Side-chain swaps in a minibinder against a diphosphokinase

The target is 2-amino-4-hydroxy-6-hydroxymethyldihydropteridine diphosphokinase from Oceanospirillaceae.

Target sequence: MSQRIFLGLGSNIDAERHLRQGIDTLAQRYRLIQESPWYASPAVGFDGPEFINLVVVIEASDSPAALAKALKQIEFDFGRPKNASKYSSRALDIDILLIDDLCGSWPTDYGTLTLPRDDIWRYAFVLRPLLDIAPHAHCPLRQQPLSLDWPALSEQPLRQLTPAWQPCSAQA

Starting binder sequence: MRRRERILRRRDYRYTARGWRVSGALLKVEGRPPFLRVLVRMPDGATFEFSRSLRSLRRLGFRADADLAEFRRVINRNYLAP

Computed backbone of the complex, before any changes:
Amino acid sequence: MSQRIFLGLGSNIDAERHLRQGIDTLAQRYRLIQESPWYASPAVGFDGPEFINLVVVIEASDSPAALAKALKQIEFDFGRPKNASKYSSRALDIDILLIDDLCGSWPTDYGTLTLPRDDIWRYAFVLRPLLDIAPHAHCPLRQQPLSLDWPALSEQPLRQLTPAWQPCSAQA
Amino acid sequence: MRRRERILRRRDYRYTARGWRVSGALLKVEGRPPFLRVLVRMPDGATFEFSRSLRSLRRLGFRADADLAEFRRVINRNYLAP
Repeated sequence: MSQRIFLGLGSNIDAERHLRQGIDTLAQRYRLIQESPWYASPAVGFDGPEFINLVVVIEASDSPAALAKALKQIEFDFGRPKNASKYSSRALDIDILLIDDLCGSWPTDYGTLTLPRDDIWRYAFVLRPLLDIAPHAHCPLRQQPLSLDWPALSEQPLRQLTPAWQPCSAQA
Repeated sequence: MRRRERILRRRDYRYTARGWRVSGALLKVEGRPPFLRVLVRMPDGATFEFSRSLRSLRRLGFRADADLAEFRRVINRNYLAP
């Protein structure tokens, strides 16, 4: 049986290309259900290029630890070092935000996975794209709609993007 | 944020697998849908815990009347895999 899994994707190195490639890689392995609008925001914690972030929804039946391992391998294929700092530039960063209504922590080879990820109610670059594709999402930990968290985050710098590669005319 | 919770029904599970101690409780508390809470103690003494609604667990084959064998199978397959 498959589960709905919300992933936060981010990049600040050739970000539009890496994010498109990352989404395509995820879609080859998992059923991609939704892709949010893309957002730009300033780098946090260091001087660097702005980040582009989005949220996707996949269906998968992996355990939380198996999913974390698979996603870390995808990040490594995009050149992420195993010991990269939280505040370094990244070609592709993939965070697990939600797995259905699962709450808890799991040890993984790359640290502890905690769900729901608290970035959801701490950062506009996570919450905004998540609410765009799931406006009625409920936080299973805090037992309230996630939309209630938006007012406190709405002043964080965030700019919605239109992908530069899409022309004005219709195409498939 | 924990507030006073009145437990209306409780079903407990306990087993050991490969040195891991697993305790689970299927709970119905007032004002909340039924959910499963699981505590795992690893061989080195570290612990972790998680919870999930019964509705979501049914998608993984867990039934409200699950016995210990069904609980063990679901937890091992979905949460304790290497």

Every structure here, and every gain, loss or lack of change, is a computed estimate rather than a measurement.

1. We begin with Tyr79Phe, in the binder's second helix, where the tyrosine rests against the target's Pro64, Leu102 and Trp106. Predicted affinity increases greatly, and this variant becomes the template, the design on which we build. Phe79 stays on Leu102, and its backbone hydrogen-bonds to Trp106, while the binder's Ala81 gains a backbone hydrogen bond to the target's Ser63. Shedding the hydroxyl probably lets the ring settle into these nonpolar surroundings without burying a polar group.

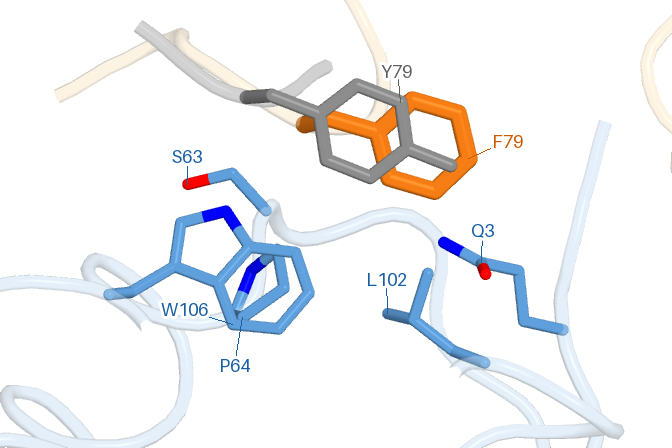
Tyr79Phe, with the old side chain in gray, the new one in orange, and target residues including Pro64, Leu102 and Trp106 in blue. Throughout, dashed lines are the polar contacts of just the one model drawn; the text follows the consensus of the predictions, so the two can differ.

2. Phe48Trp takes us to the binder's fourth strand, where the phenylalanine lies across the target's Ser105, Trp106 and Pro107. The swap is predicted to be strongly deleterious, so the template stands. Tryptophan reaches Trp106 and Pro107 but not Ser105. The binder's Met42 also leaves the target's Pro107, and its Leu60 leaves Met1, although its Arg52 now leans on Gln3. The larger ring may not fit without disturbing its neighbors.

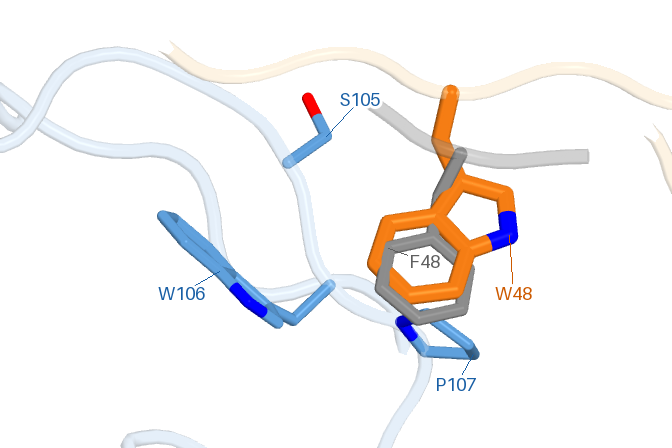
Phe48Trp beside the target's Ser105, Trp106 and Pro107.

3. Phe48Tyr adds a hydroxyl to that same ring over the target's Ser105, Trp106 and Pro107. We expect a much weaker binder and keep Phe48. As with tryptophan, the Ser105 contact disappears and the binder's Met42 comes away from Pro107. Even a small addition seems to upset the fit.

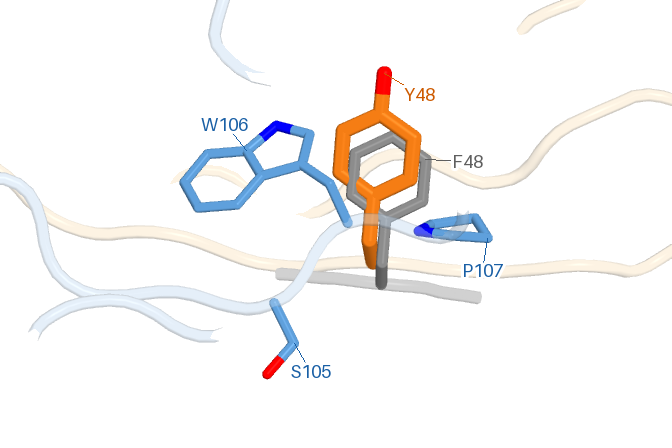
Phe48Tyr with target residues Ser105, Trp106 and Pro107.

4. Further along the strand is Ser51Val. The serine's backbone hydrogen-bonds to the backbone of the target's Cys103, as paired strands do. Predicted affinity decreases sharply, and serine stays. The backbone bond survives, and the only loss is between the binder's Leu60 and the target's Met1, so the contacts explain little. A wholly nonpolar side chain may be unsuitable here.

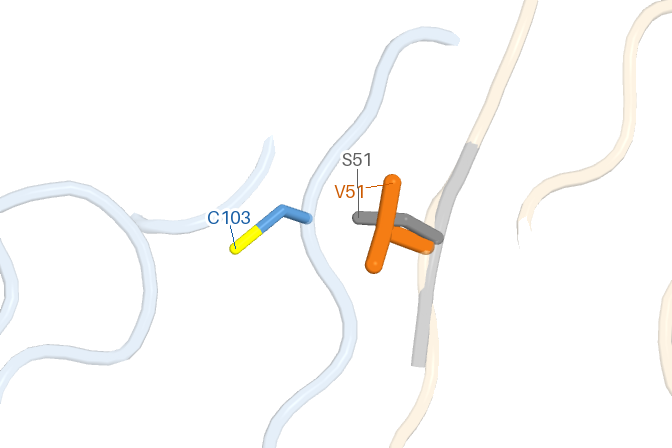
Ser51Val next to the target's Cys103.

5. Phe79Glu puts a carboxylate in place of the helix ring that sits on the target's Leu102 and bonds through its backbone to Trp106. This is predicted to be highly deleterious, and we retain Phe79. The variant cannot be placed on the target with confidence, so we have no new contacts to interpret. Burying a charge among nonpolar groups is a likely cost.

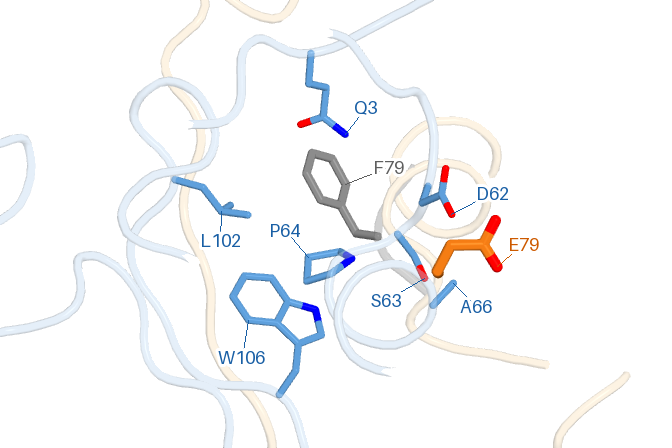
Phe79Glu laid onto the template's pose, near the target's Pro64, Leu102 and Trp106.

6. With Phe48Leu, the strand's ring on the target's Ser105, Trp106 and Pro107 becomes a smaller aliphatic group. The variant is expected to be a far weaker binder and is set aside. Leucine touches only Trp106, and the binder's Glu49 loses its backbone hydrogen bond to Ser105. Hydrophobicity alone is apparently not enough: the flat ring may also help hold the strands together.

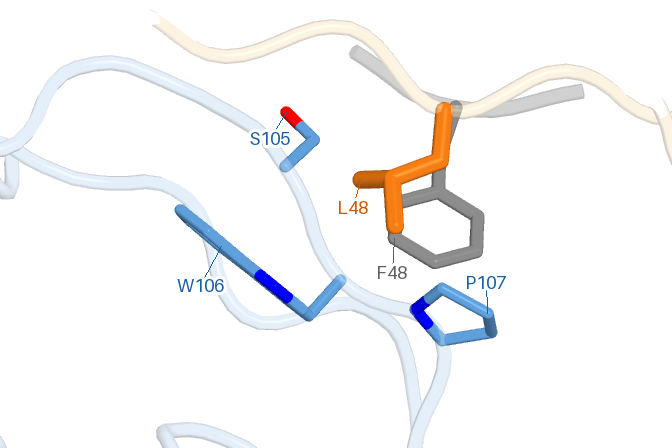
Phe48Leu alongside the target's Ser105, Trp106 and Pro107.

7. Asn78Tyr lies in the second helix, where the asparagine only grazes the target's Met1, Gln3, Asp62, Ser63 and Pro64. The swap is predicted to be beneficial and joins Phe79 in the template. Tyr78 lies against the target's Met1 and Ser61, while the binder's Leu60 gives up Met1. A broad ring probably covers surface that the short amide could hardly use.

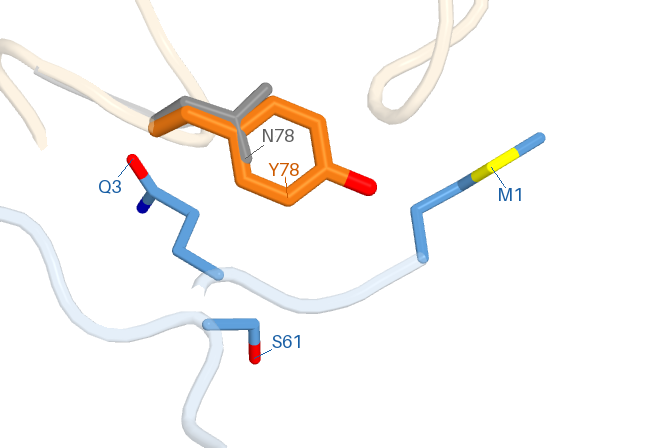
Asn78Tyr with the target's Met1, Gln3 and Ser61.

8. Phe48Asn places a small polar group where the strand's ring covers the target's Ser105, Trp106 and Pro107. Predicted affinity decreases, and the template is unchanged. Asparagine hydrogen-bonds to the Ser105 backbone, and the binder's Arg32 finds the target's Gln143. But the ring's packing is gone, as are the binder's Glu49 backbone bond to Ser105 and its Tyr78 contact with Met1. The new polar bond seems a poor exchange for a well-fitted ring.

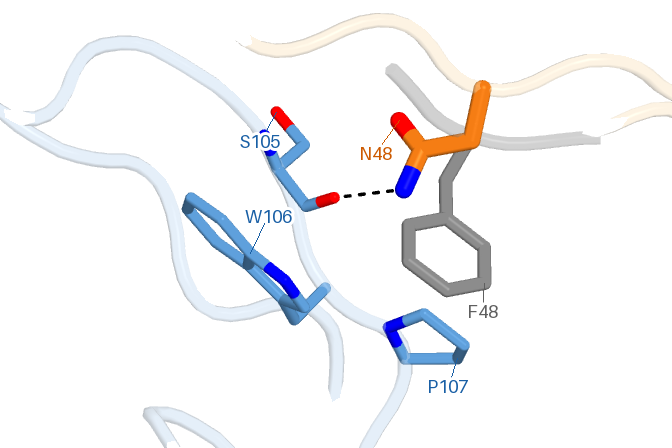
Phe48Asn near target residues Ser105, Trp106 and Pro107.

9. Next door on the strand, Glu49Ser shortens a residue that pairs with the target's Ser105, backbone to backbone. The effect is predicted to be neutral, so we keep glutamate. Serine makes the same bond, which suggests that the main chain does the work here.

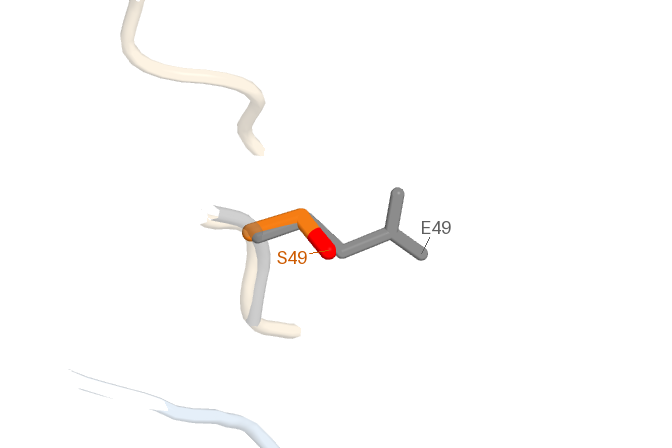
Glu49Ser, with no target residue close enough to be drawn.

10. Phe50Met replaces another ring on this strand, one that presses against the target's Leu102 and Trp106. We expect a substantially weaker binder, and Phe50 remains. Methionine keeps only Trp106. The binder's Ser53 gains a backbone bond to the target's Asp101, but its Tyr78 leaves Met1 and its Phe79 loses the bond to Trp106. A rigid ring may support the surrounding interface in a way that a flexible chain cannot.

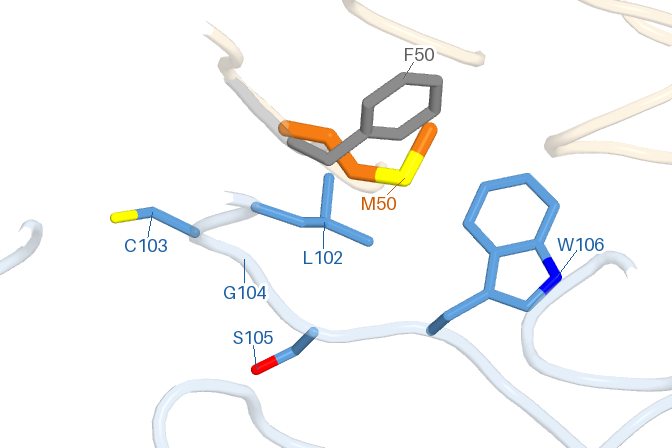
Phe50Met beside the target's stretch from Leu102 to Trp106.

11. Tyr78Trp enlarges the second-helix ring that rests on the target's Met1 and Ser61. Predicted affinity is essentially unchanged, and tyrosine stays. Tryptophan keeps these partners and extends to Ser2 and Gln3. Perhaps tyrosine already supplies the useful coverage, and further contact with the target's polar N-terminal residues is worth little.

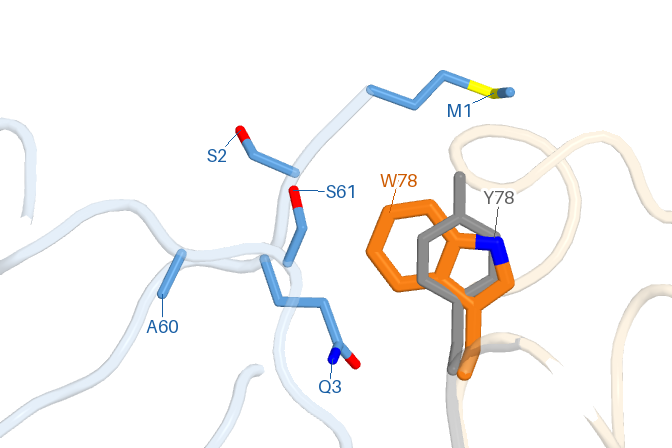
Tyr78Trp with the target's Met1, Ser2, Gln3 and Ser61.

12. Back on the fourth strand, we have Arg52Thr. The arginine forms salt bridges with the target's Asp100 and Asp101, hydrogen-bonds to Gln3, and lies along Gln3, Asp100 and Leu102. The variant is expected to be a stronger binder and becomes the template. Thr52 hydrogen-bonds to Asp101 and touches Leu102. The binder's Ser53 adds a backbone bond to Asp101, while its Phe50 slips off Leu102. A compact residue that favors strands may let the backbone approach Asp101 more closely, outweighing salt bridges that require a long, flexible side chain to be pinned down.

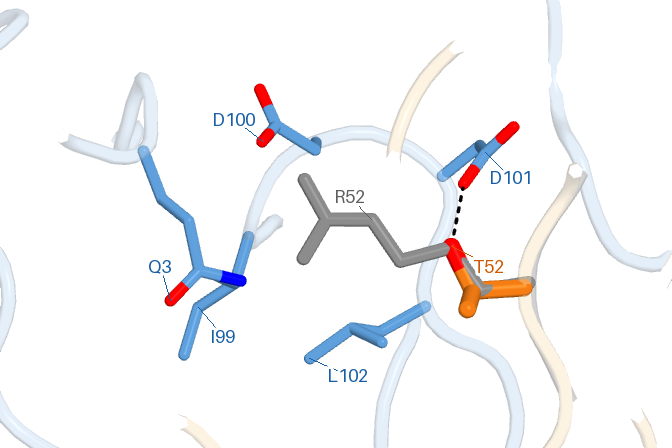
Arg52Thr among the target's Gln3, Asp100, Asp101 and Leu102.

13. In the binder's first helix, Leu60Val trims a side chain that contacts the target's Ser2 and Gln3. The swap is predicted to be neutral and is not carried forward. Valine keeps Gln3 alone, and the binder's Arg59 picks up a hydrogen bond to the Ser2 backbone. These changes may offset each other, or both may matter little.

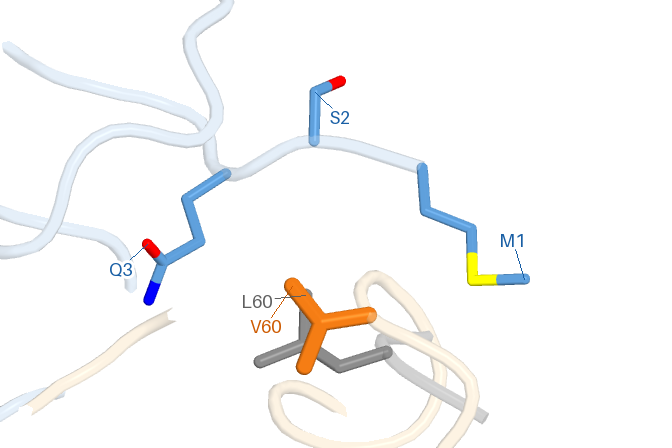
Leu60Val by the target's Met1, Ser2 and Gln3.

14. Ser51Thr adds a methyl group to the strand residue whose backbone pairs with the target's Cys103. Predicted affinity holds about level, and we stay with serine. The backbone bond is preserved. Threonine is branched like valine, so branching alone is unlikely to explain the valine result. The hydroxyl may be what matters, although the contacts show no role for it and the two swaps are made in different templates.

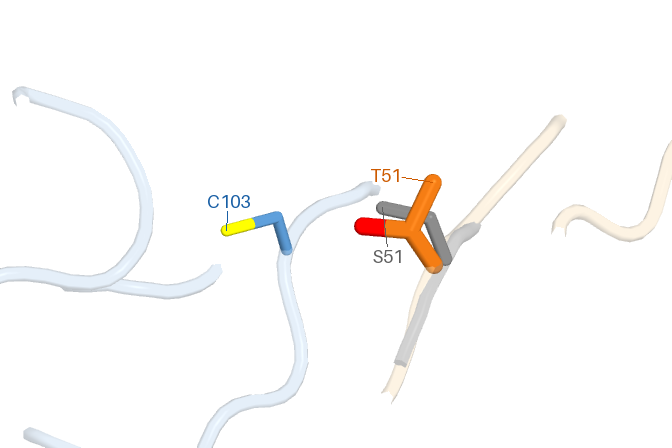
Ser51Thr next to the target's Cys103.

15. Arg59Ala removes the first-helix side chain that forms a salt bridge with the target's Asp100. It is expected to bind about as well as the template, which we keep. Alanine merely brushes the target's Met1. The bridge apparently contributes little, perhaps because water competes well for both charges.

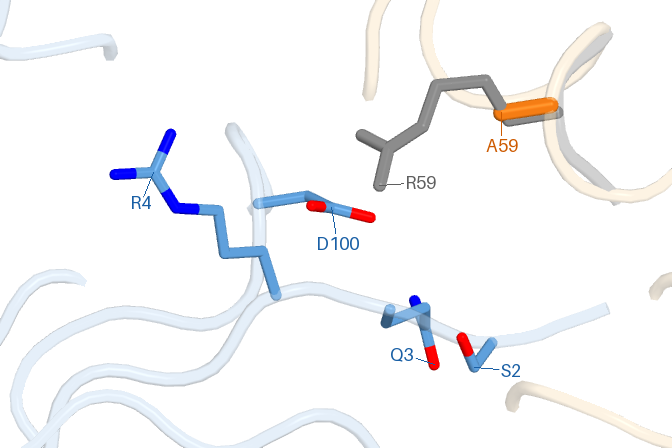
Arg59Ala with the target's Ser2, Gln3, Arg4 and Asp100.

The best design is therefore variant 12, which carries Arg52Thr/Asn78Tyr/Tyr79Phe. It is expected to be a much stronger binder than the starting design, and its interface is modelled with confidence.

Final binder sequence: MRRRERILRRRDYRYTARGWRVSGALLKVEGRPPFLRVLVRMPDGATFEFSTSLRSLRRLGFRADADLAEFRRVINRYFLAP

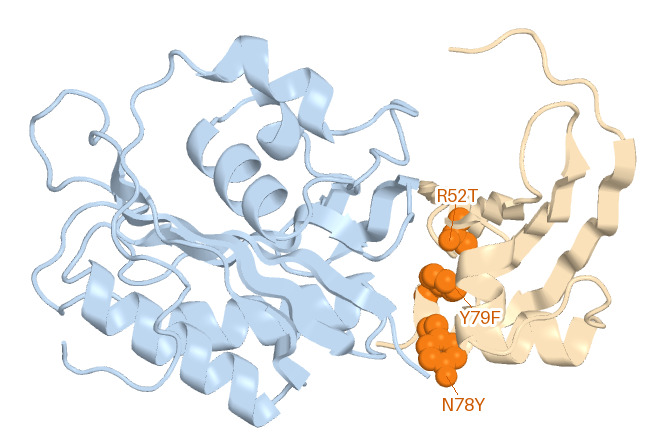
The whole final complex, with the target in pale blue, the binder in pale orange, and the side chains that differ from the start as orange spheres.

So what does this target want? The predictions favor a binder strand that pairs with the target's Cys103 and Ser105 through the backbones of binder residues 51 and 49. Position 49 accepts glutamate or serine, and position 51 prefers serine or threonine to valine. Around that pairing, they favor plain phenyl rings on the target's nonpolar patch: Phe48 over Ser105 to Pro107, Phe50 on Trp106, and Phe79 on Leu102.

Nearby, the predictions favor tyrosine or tryptophan at binder position 78, covering the target's Met1 and Ser61. They also favor a compact threonine at 52, which joins the binder's Ser53 and Ser56 in hydrogen-bonding to the target's Asp101. Binder positions 59 and 60 appear more forgiving. The swaps they advise against are larger, smaller or more polar replacements for Phe48, a flexible chain at 50, and a hydroxyl or negative charge at 79. Salt bridges to the target's Asp100 and Asp101 look dispensable, and the fit of the rings is predicted to matter much more.